# Tuning a nanobody against a DUF4332 protein

The target was a DUF4332 domain-containing protein from Candidatus Woesearchaeota.

Target sequence: MNILKINTLAEAEKAMKEIGVSTEGIEQMKKKAIHKVIKLKGLDIRAANILKQQILSIGGDLACSKKASMLKGNKTDAILMGTLKQYEQLIPKLEKQPYGLQKIKEKLKSILI

Starting nanobody, numbered sequentially like the target: EVQLVESGGGTVQPGGSLRLSCEVSGTLSGKFLMGWDRQAPGKQRELVATITSDGDTYYADSVKGRFAISRDKDKNTVYLEMNNLKPEDTAVYYCDVFQLSPSSNLYVDSWGQGTQVTVSS

Computed backbone of the complex, before any changes:
């Protein structure tokens, strides 16, 4: 077995095409091959806790300060972890969420391009 | 399900004081956060003061030392004592209860109608 270095959707498509994955299969799977670690700065602690709960429900994760996880303080930096497929699934879960999550939703959409 | 009723807003001169109240109906369990956000015209809503279920408090830098948050567990009510009010404190103040539910995929906004605070010079 070999570890592949796949950082872009084009690289994922190429690797899958080379082994004979169908066009439909590639469209369904290529976003699962790309993991992105995203730093978020100055997040409202309520937004961070919502975001963590939502991304955990689909298999990603979010790291924030211990104080923020205990609902102490006002703001936290955070590290969001997931595949592009998980971020695609996260976006509708943020559609009506408050505390500045609409801006985060829009930034995630831009990353998925 | 939680319902919130804010009261205590009004118009005061700079340096004045007000006390906001928020009566909370419904059941709160586990870890939760109660507090006050405010929104001035054309601004985003901002967190002002919070109190945890454990009694820990937090204040925005702009109000620290002037505002005091407290909770009456028996009445299920949260209070915001606002002292030395400034024109920049003018806003609609919203009571908020934030509680994570392991079974909920949607956070339903538990805000009241808000209470207007006006500090006129």
């Amino acid at each position: 077995m070999n570890i592949l270095k796949i950082n872009t959707l084009a690289e994922a498509e190429k690797a899958m095409k080379e082994i004979g994955v169908s066009t439909e299969g590639i469209e369904q799977m290529k976003k699962k091959a790309i993991h992105k670690v995203i730093k978020l700065k100055g997040l409202d602690i309520r937004a961070a806790n919502i975001l963590k709960q939502q991304i955990l429900s689909i298999g990603g994760d979010l790291a924030c300060s211990k104080k923020a996880s205990m609902l102490k303080g006002n703001k936290t930096d955070a590290i969001l972890m997931g595949t592009l497929k998980q971020y695609e699934q996260l976006i509708p879960k943020l559609e009506k969420q408050p505390y500045g999550l609409q801006k985060i939703k829009e930034k995630l959409k831009s990353i998925l391009i | 399900e939680v319902q919130l009723v804010e009261s205590g807003g009004g118009t005061v001169q700079p340096g004045g004081s007000l006390r906001l109240s928020c009566e909370v109906s419904g059941t709160l369990s586990g870890k939760f956060l109660m507090g006050w956000d405010r929104q001035a015209p054309g601004k985003q809503r901002e967190l002002v003061a919070t109190i945890t279920s454990d009694g820990d408090t937090y204040y925005a830098d702009s109000v620290k030392g002037r505002f005091a948050i407290s909770r009456d567990k028996d009445k299920n009510t949260v209070y915001l004592e606002m002292n030395n009010l400034k024109p920049e404190d003018t806003a609609v103040y919203y009571c908020d209860v934030f509680q994570l539910s392991p079974s909920s995929n949607l956070y339903v906004d538990s805000w009241g109608q808000g209470t207007q605070v006006t500090v006129s010079s």

All structures and binding outcomes here are computational estimates, and none has been measured.

## The CDRs around target R46 and L71

Round 1 tried L33F/D56S/Y58E, which ranked far below the starting design. Binder L33 had packed against target R46 and L71, D56 had formed a salt bridge with target K72, and Y58 had rested on target G73 and N74. The variant had no reliable pose, leaving the cause unclear.

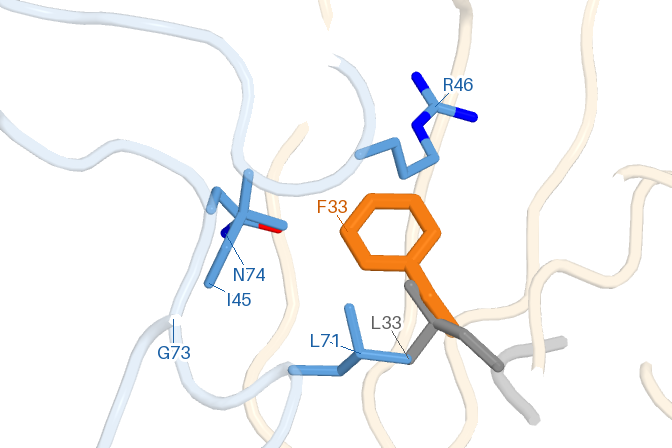
L33F near target I45, R46 and L71, with the old side chain gray, the new one orange and target residues blue. These views use one predicted model apiece and draw its polar contacts as dashes; the text follows the consensus of the predictions, so the two can differ.

With Y58T/F98D in round 2, the modelled interface deteriorated sharply, and the pose was again uncertain. Binder F98 had nestled among target R46, N49, I50, L71 and Y99. A short, charged aspartate would probably fill that largely hydrophobic site poorly, though Y58T may have contributed.

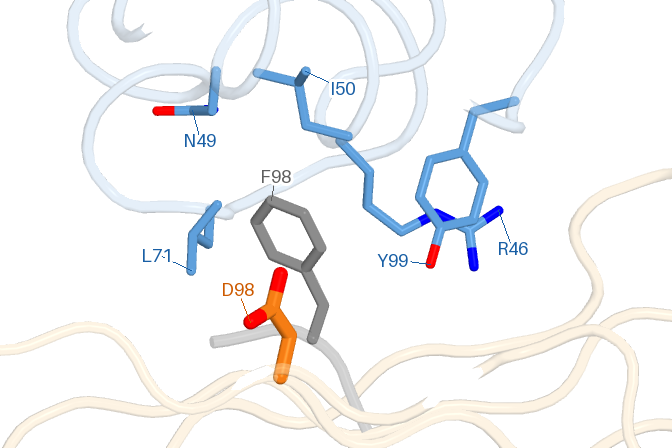
F98D, overlaid on the earlier design's pose, among target R46, N49, I50, L71 and Y99.

Round 3, F32M/D56E/Y107S, was predicted to bind better and became the parent. Binder residue 32 still only grazed target L71, and S107 gave up the tyrosine's packing on target I50. In CDR2, E56 kept the salt bridge to target K72, D54 added another, and Y59's backbone hydrogen-bonded to target N74. The gain may have come from this closer CDR2 engagement.

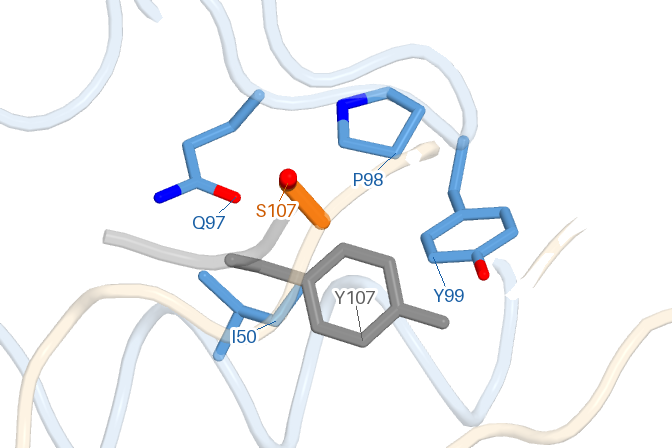
Y107S beside target I50, Q97, P98 and Y99.

K31Q/F98I, in round 4, underperformed the parent in silico and gave no dependable pose. Binder K31 had only brushed target S69 and L71, so the likelier cause was replacing F98's broad, flat ring with a branched side chain.

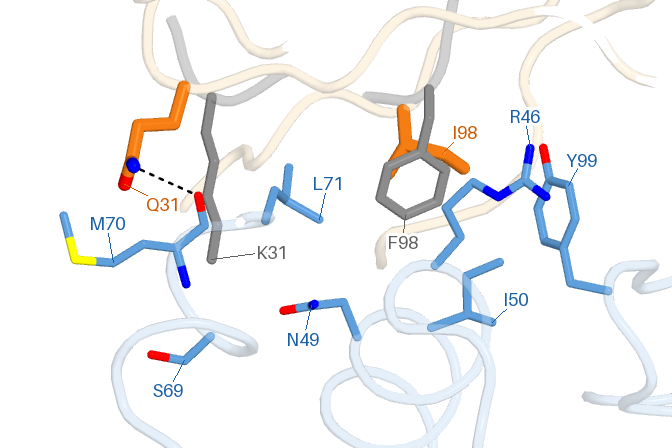
F98I and K31Q near target R46, I50, S69, L71 and Y99.

Round 5 combined T50N/F98L/P102V and was far less likely to bind, by the model. No convincing pose emerged. Binder T50 and P102 had made only glancing contact with target N74 and Q53, respectively, so suspicion again fell on position 98, where hydrophobicity alone seemed insufficient.

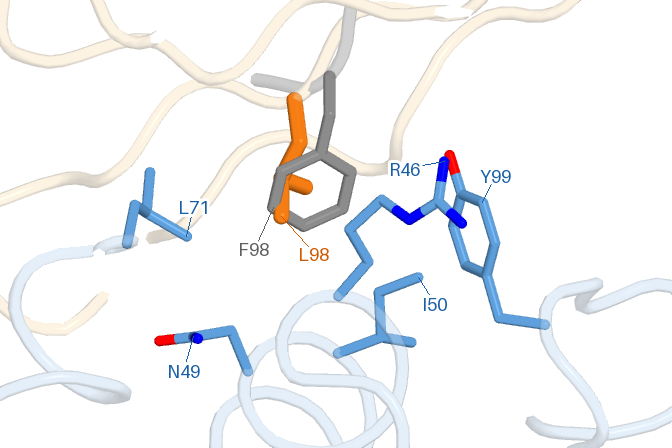
F98L among target R46, N49, I50, L71 and Y99.

## CDR2 and the target's 71–74 loop

In round 6, T52E/Y58S/L106Q ranked lower than the parent. Binder E52 gained a salt bridge to target K72, while S58 kept the tyrosine's contact with target G73 but not K72. Q106 stayed peripheral, and binder F98 lost its packing on target N49. An extra charge pair did not guarantee a better prediction.

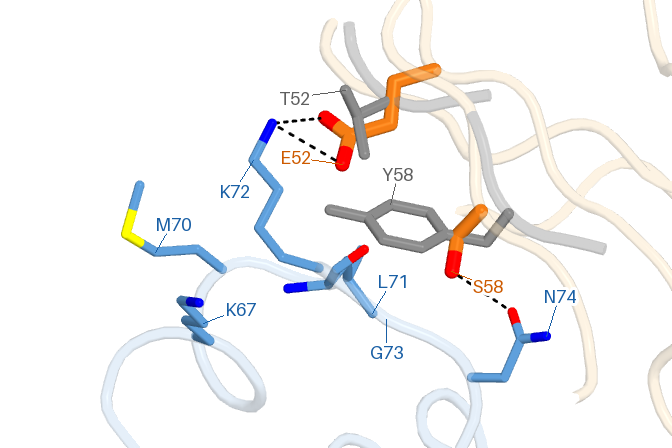
Y58S and T52E by target L71, K72, G73 and N74.

Round 7 tested T52S/Y58S, which outperformed the parent in silico and replaced it. Binder S52 remained marginal, but S58 now packed on target G73 and N74 and hydrogen-bonded to N74. Binder T50 bonded to the target's G73 backbone, and E56 moved its salt bridge from target K72 to K67. Small hydroxyl side chains plausibly let the loop settle closer. Since round 6 also contained Y58S, its effect apparently depended on the accompanying mutations.

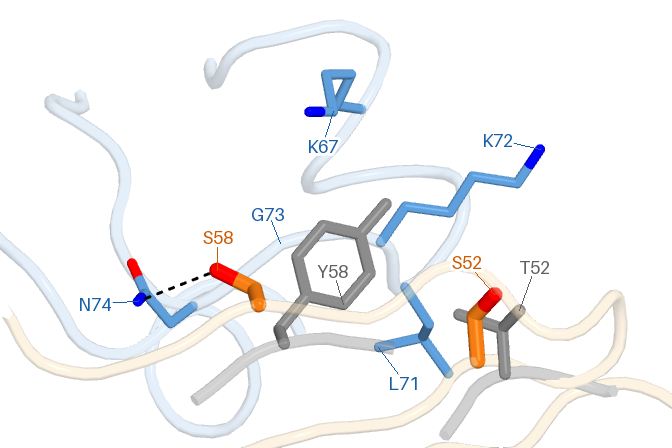
Y58S and T52S by target K67, K72, G73 and N74.

## CDR3 and CDR1 around target N49, Q53 and Y99

For F98L/L106A/S107G in round 8, the modelled interface deteriorated greatly. Binder L98 still packed on target R46 and I50 but lost N49, L71 and Y99, while A106 and G107 only skimmed the target. Leucine seemed unable to span the site as the ring had.

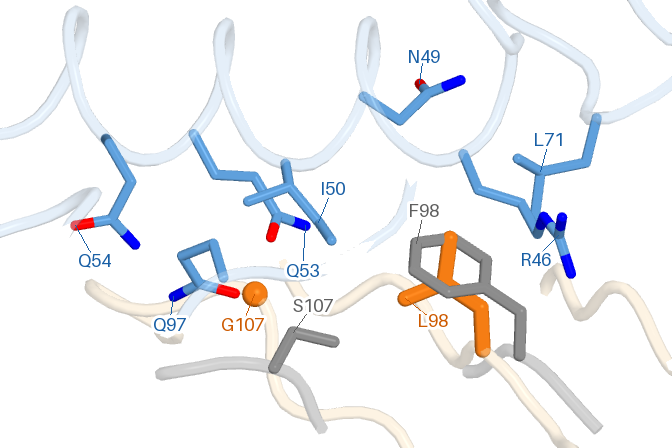
F98L and S107G near target R46, I50, Q53 and L71.

Round 9's L100Y/S101T was predicted to bind worse. Binder L100 had packed on target N49 and Q53, whereas the bulkier tyrosine only brushed N49 and L71. T101 lost the backbone hydrogen bond to target Q53, suggesting that the loop had shifted.

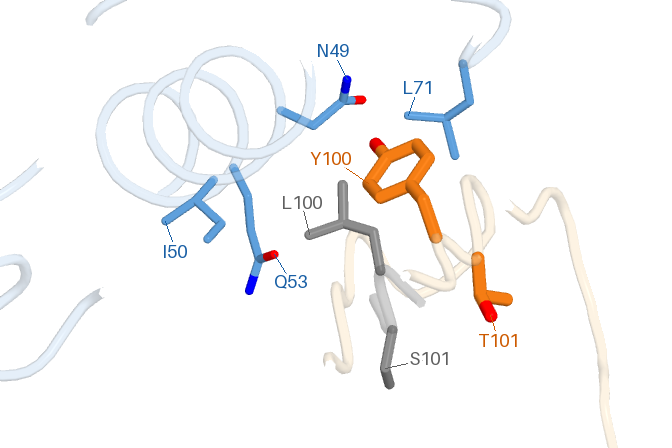
L100Y and S101T near target N49, Q53 and L71.

K31M/D96L ranked far lower in round 10, with no trustworthy pose. In the parent, binder K31 hydrogen-bonded to the target's S69 backbone, and D96 formed a salt bridge with target R46 and a hydrogen bond to target Y99. Neither nonpolar replacement could supply those bonds.

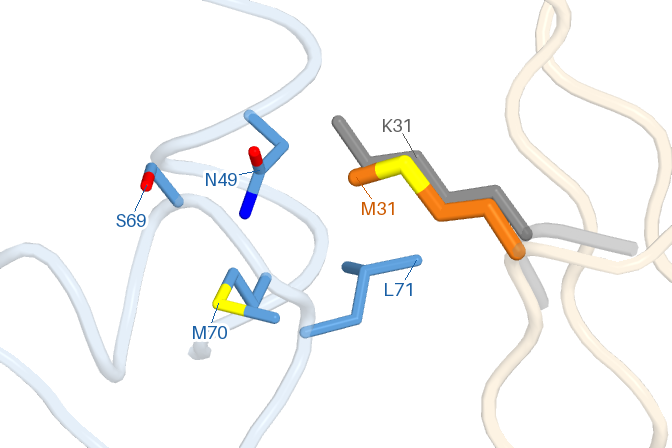
K31M beside target S69, M70 and L71.

Round 11 introduced L33F/D96E/L100Q and underperformed badly in silico. Binder F33 lost target L71, E96 kept the bridge to target R46 but lost Y99, and Q100 made only light contact. Binder F98 also left target Y99, and hydrogen bonds from T50 and S58 disappeared. The larger residues may have pushed the surfaces out of register.

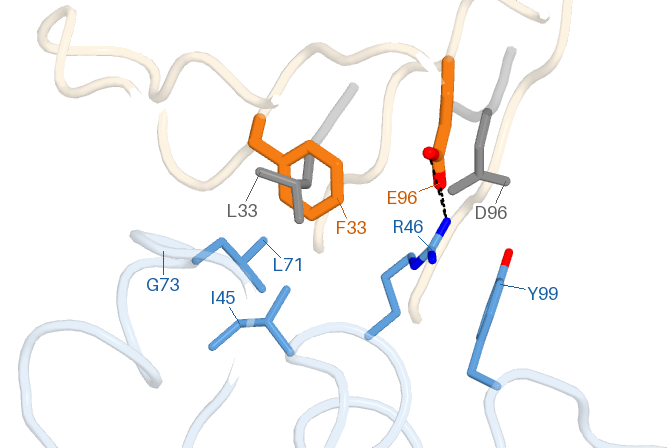
L33F and D96E near target I45, R46, L71 and Y99.

In round 12, K31P/D96S/L106N was less likely to bind, by the model. Binder P31 lost the bond to target S69. S96 offered target R46 a hydrogen bond in place of a salt bridge and no longer engaged target Y99. New packing of binder N106 on target I50 apparently did not compensate.

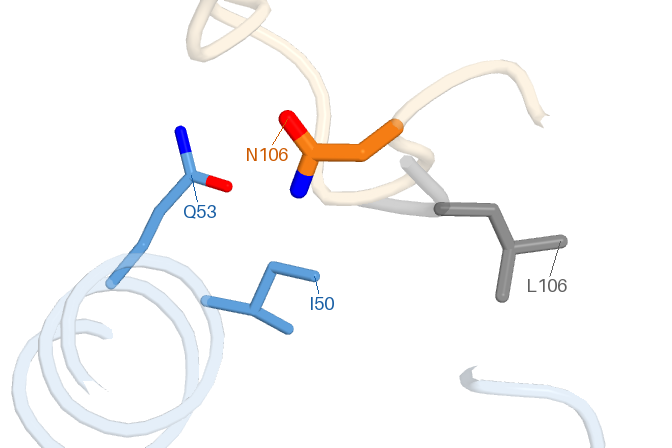
L106N near target I50 and Q53, with the old binder overlaid on the new pose.

## The charged and polar contacts across the CDRs

T50Y/E56T/V108N, round 13, ranked below the parent. Binder Y50 traded the hydrogen bond to target G73 for bonding and packing with target R46, and N108 reached target I50. Neutral T56 still touched target K72 but lost the salt bridge to K67, perhaps outweighing those additions.

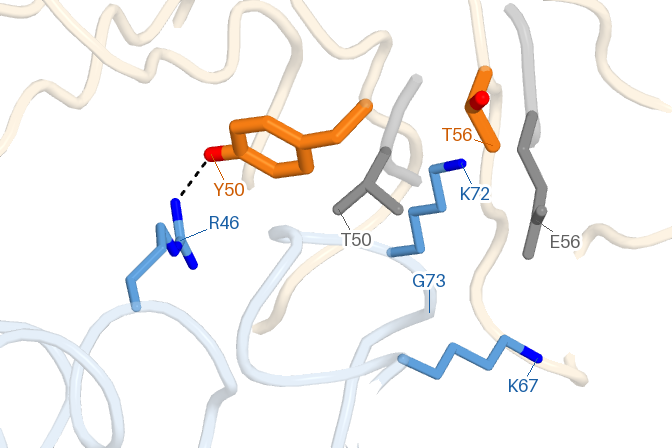
E56T and T50Y near target R46, K67, K72 and G73.

Round 14, K31W/T50L/F98Y, was predicted to bind much worse, and its pose was unresolved. It removed the binder side chains that bonded to the backbone of target S69 and G73 and added a hydroxyl to the ring at 98. Tyrosine's own effect could not be separated out.

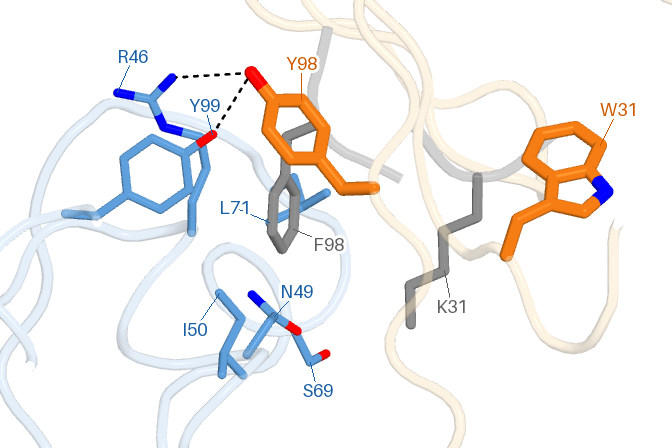
F98Y and K31W near target R46, I50, S69, L71 and Y99.

With K31R/S58N/F98R, round 15 fell far down the ranking and lacked a reliable pose. Arginine at binder position 98 would put a positive charge beside target R46, a likely mismatch, although the partners of target S69 and N74 changed too.

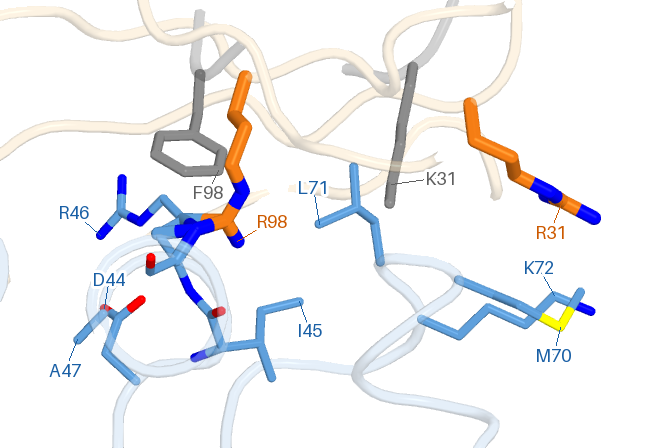
F98R and K31R near target D44, R46, L71 and K72.

## CDR3 along the target's I50 and Q53

Round 16 brought D54N/D96L/S107Y, and the modelled interface deteriorated severely, leaving no credible pose. Binder S107 had made no stable contact, while the two aspartates had paired with target K72 and R46. Neutralizing both was the likelier cause.

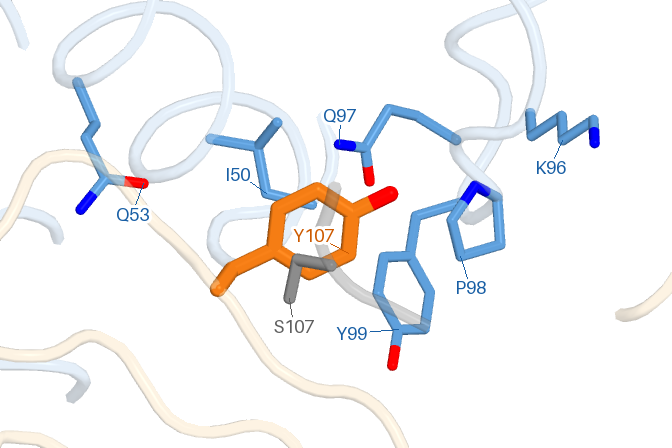
S107Y, overlaid on the earlier design's pose, near target I50, Q53 and Y99.

In round 17, L28I/S104T/S107Y ranked higher and became the parent. Binder I28 made no lasting contact, and T104 lost a backbone bond to target Q54. The restored Y107 packed on target N49 and Q53, hydrogen-bonding to N49 and, through its backbone, to Q53. Binder N105 took over from S101 in bonding to target Q53, and D109 packed on target P98 and Y99. This CDR3 rearrangement plausibly explained the gain, though no mutation was tested alone.

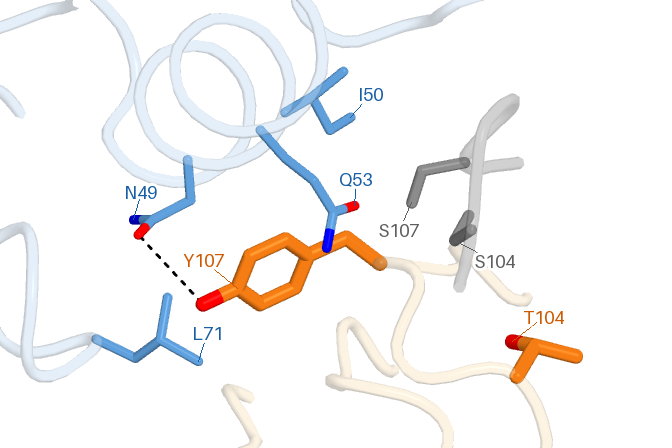
S107Y and S104T near target N49, I50 and Q53, with the old binder overlaid on the new pose.

Round 18 tried T50V/D96N/Y107R, which was predicted to bind worse. Binder V50 lacked the hydroxyl that bonded to target G73, and N96 kept hydrogen bonds to target R46 and Y99 but lost the salt bridge. R107 left target N49 for I50 and Q97. The lost charge pair and hydroxyl both probably mattered.

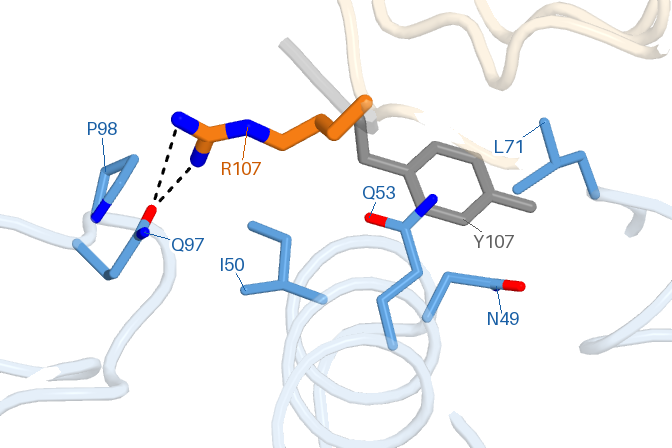
Y107R near target N49, I50, Q53 and Q97.

## The whole interface

The best design came from round 17 and ranked far above the start, with a confidently predicted interface. It carried L28I/F32M/T52S/D56E/Y58S/S104T, with position 107 back to tyrosine.

Final sequence: EVQLVESGGGTVQPGGSLRLSCEVSGTISGKMLMGWDRQAPGKQRELVATISSDGETSYADSVKGRFAISRDKDKNTVYLEMNNLKPEDTAVYYCDVFQLSPSTNLYVDSWGQGTQVTVSS

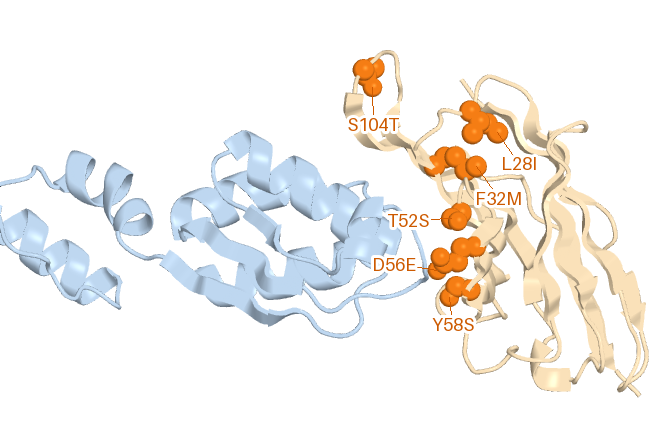
The final complex, with the target pale blue, the binder pale orange and side chains that differ from the start as orange spheres.

The predictions favored a phenylalanine at binder position 98, spanning target R46, N49, I50, L71 and Y99, with L33 packing nearby. They also favored acids facing the target's basic residues: D37 and D96 at R46, D54 at K72, and E56 at K67. Every variant that replaced F98 or D96 ranked lower, though each carried other mutations too.

Along the target's G73 and N74, the model preferred small hydroxyl side chains at binder positions 50 and 58. The best design also kept K31 bonded to the target's S69 backbone and set Y107 against target N49 and Q53. The predictions argued against neutralizing those acids, adding bulk at 33 or 50, or trading established interactions for new contacts at the rim.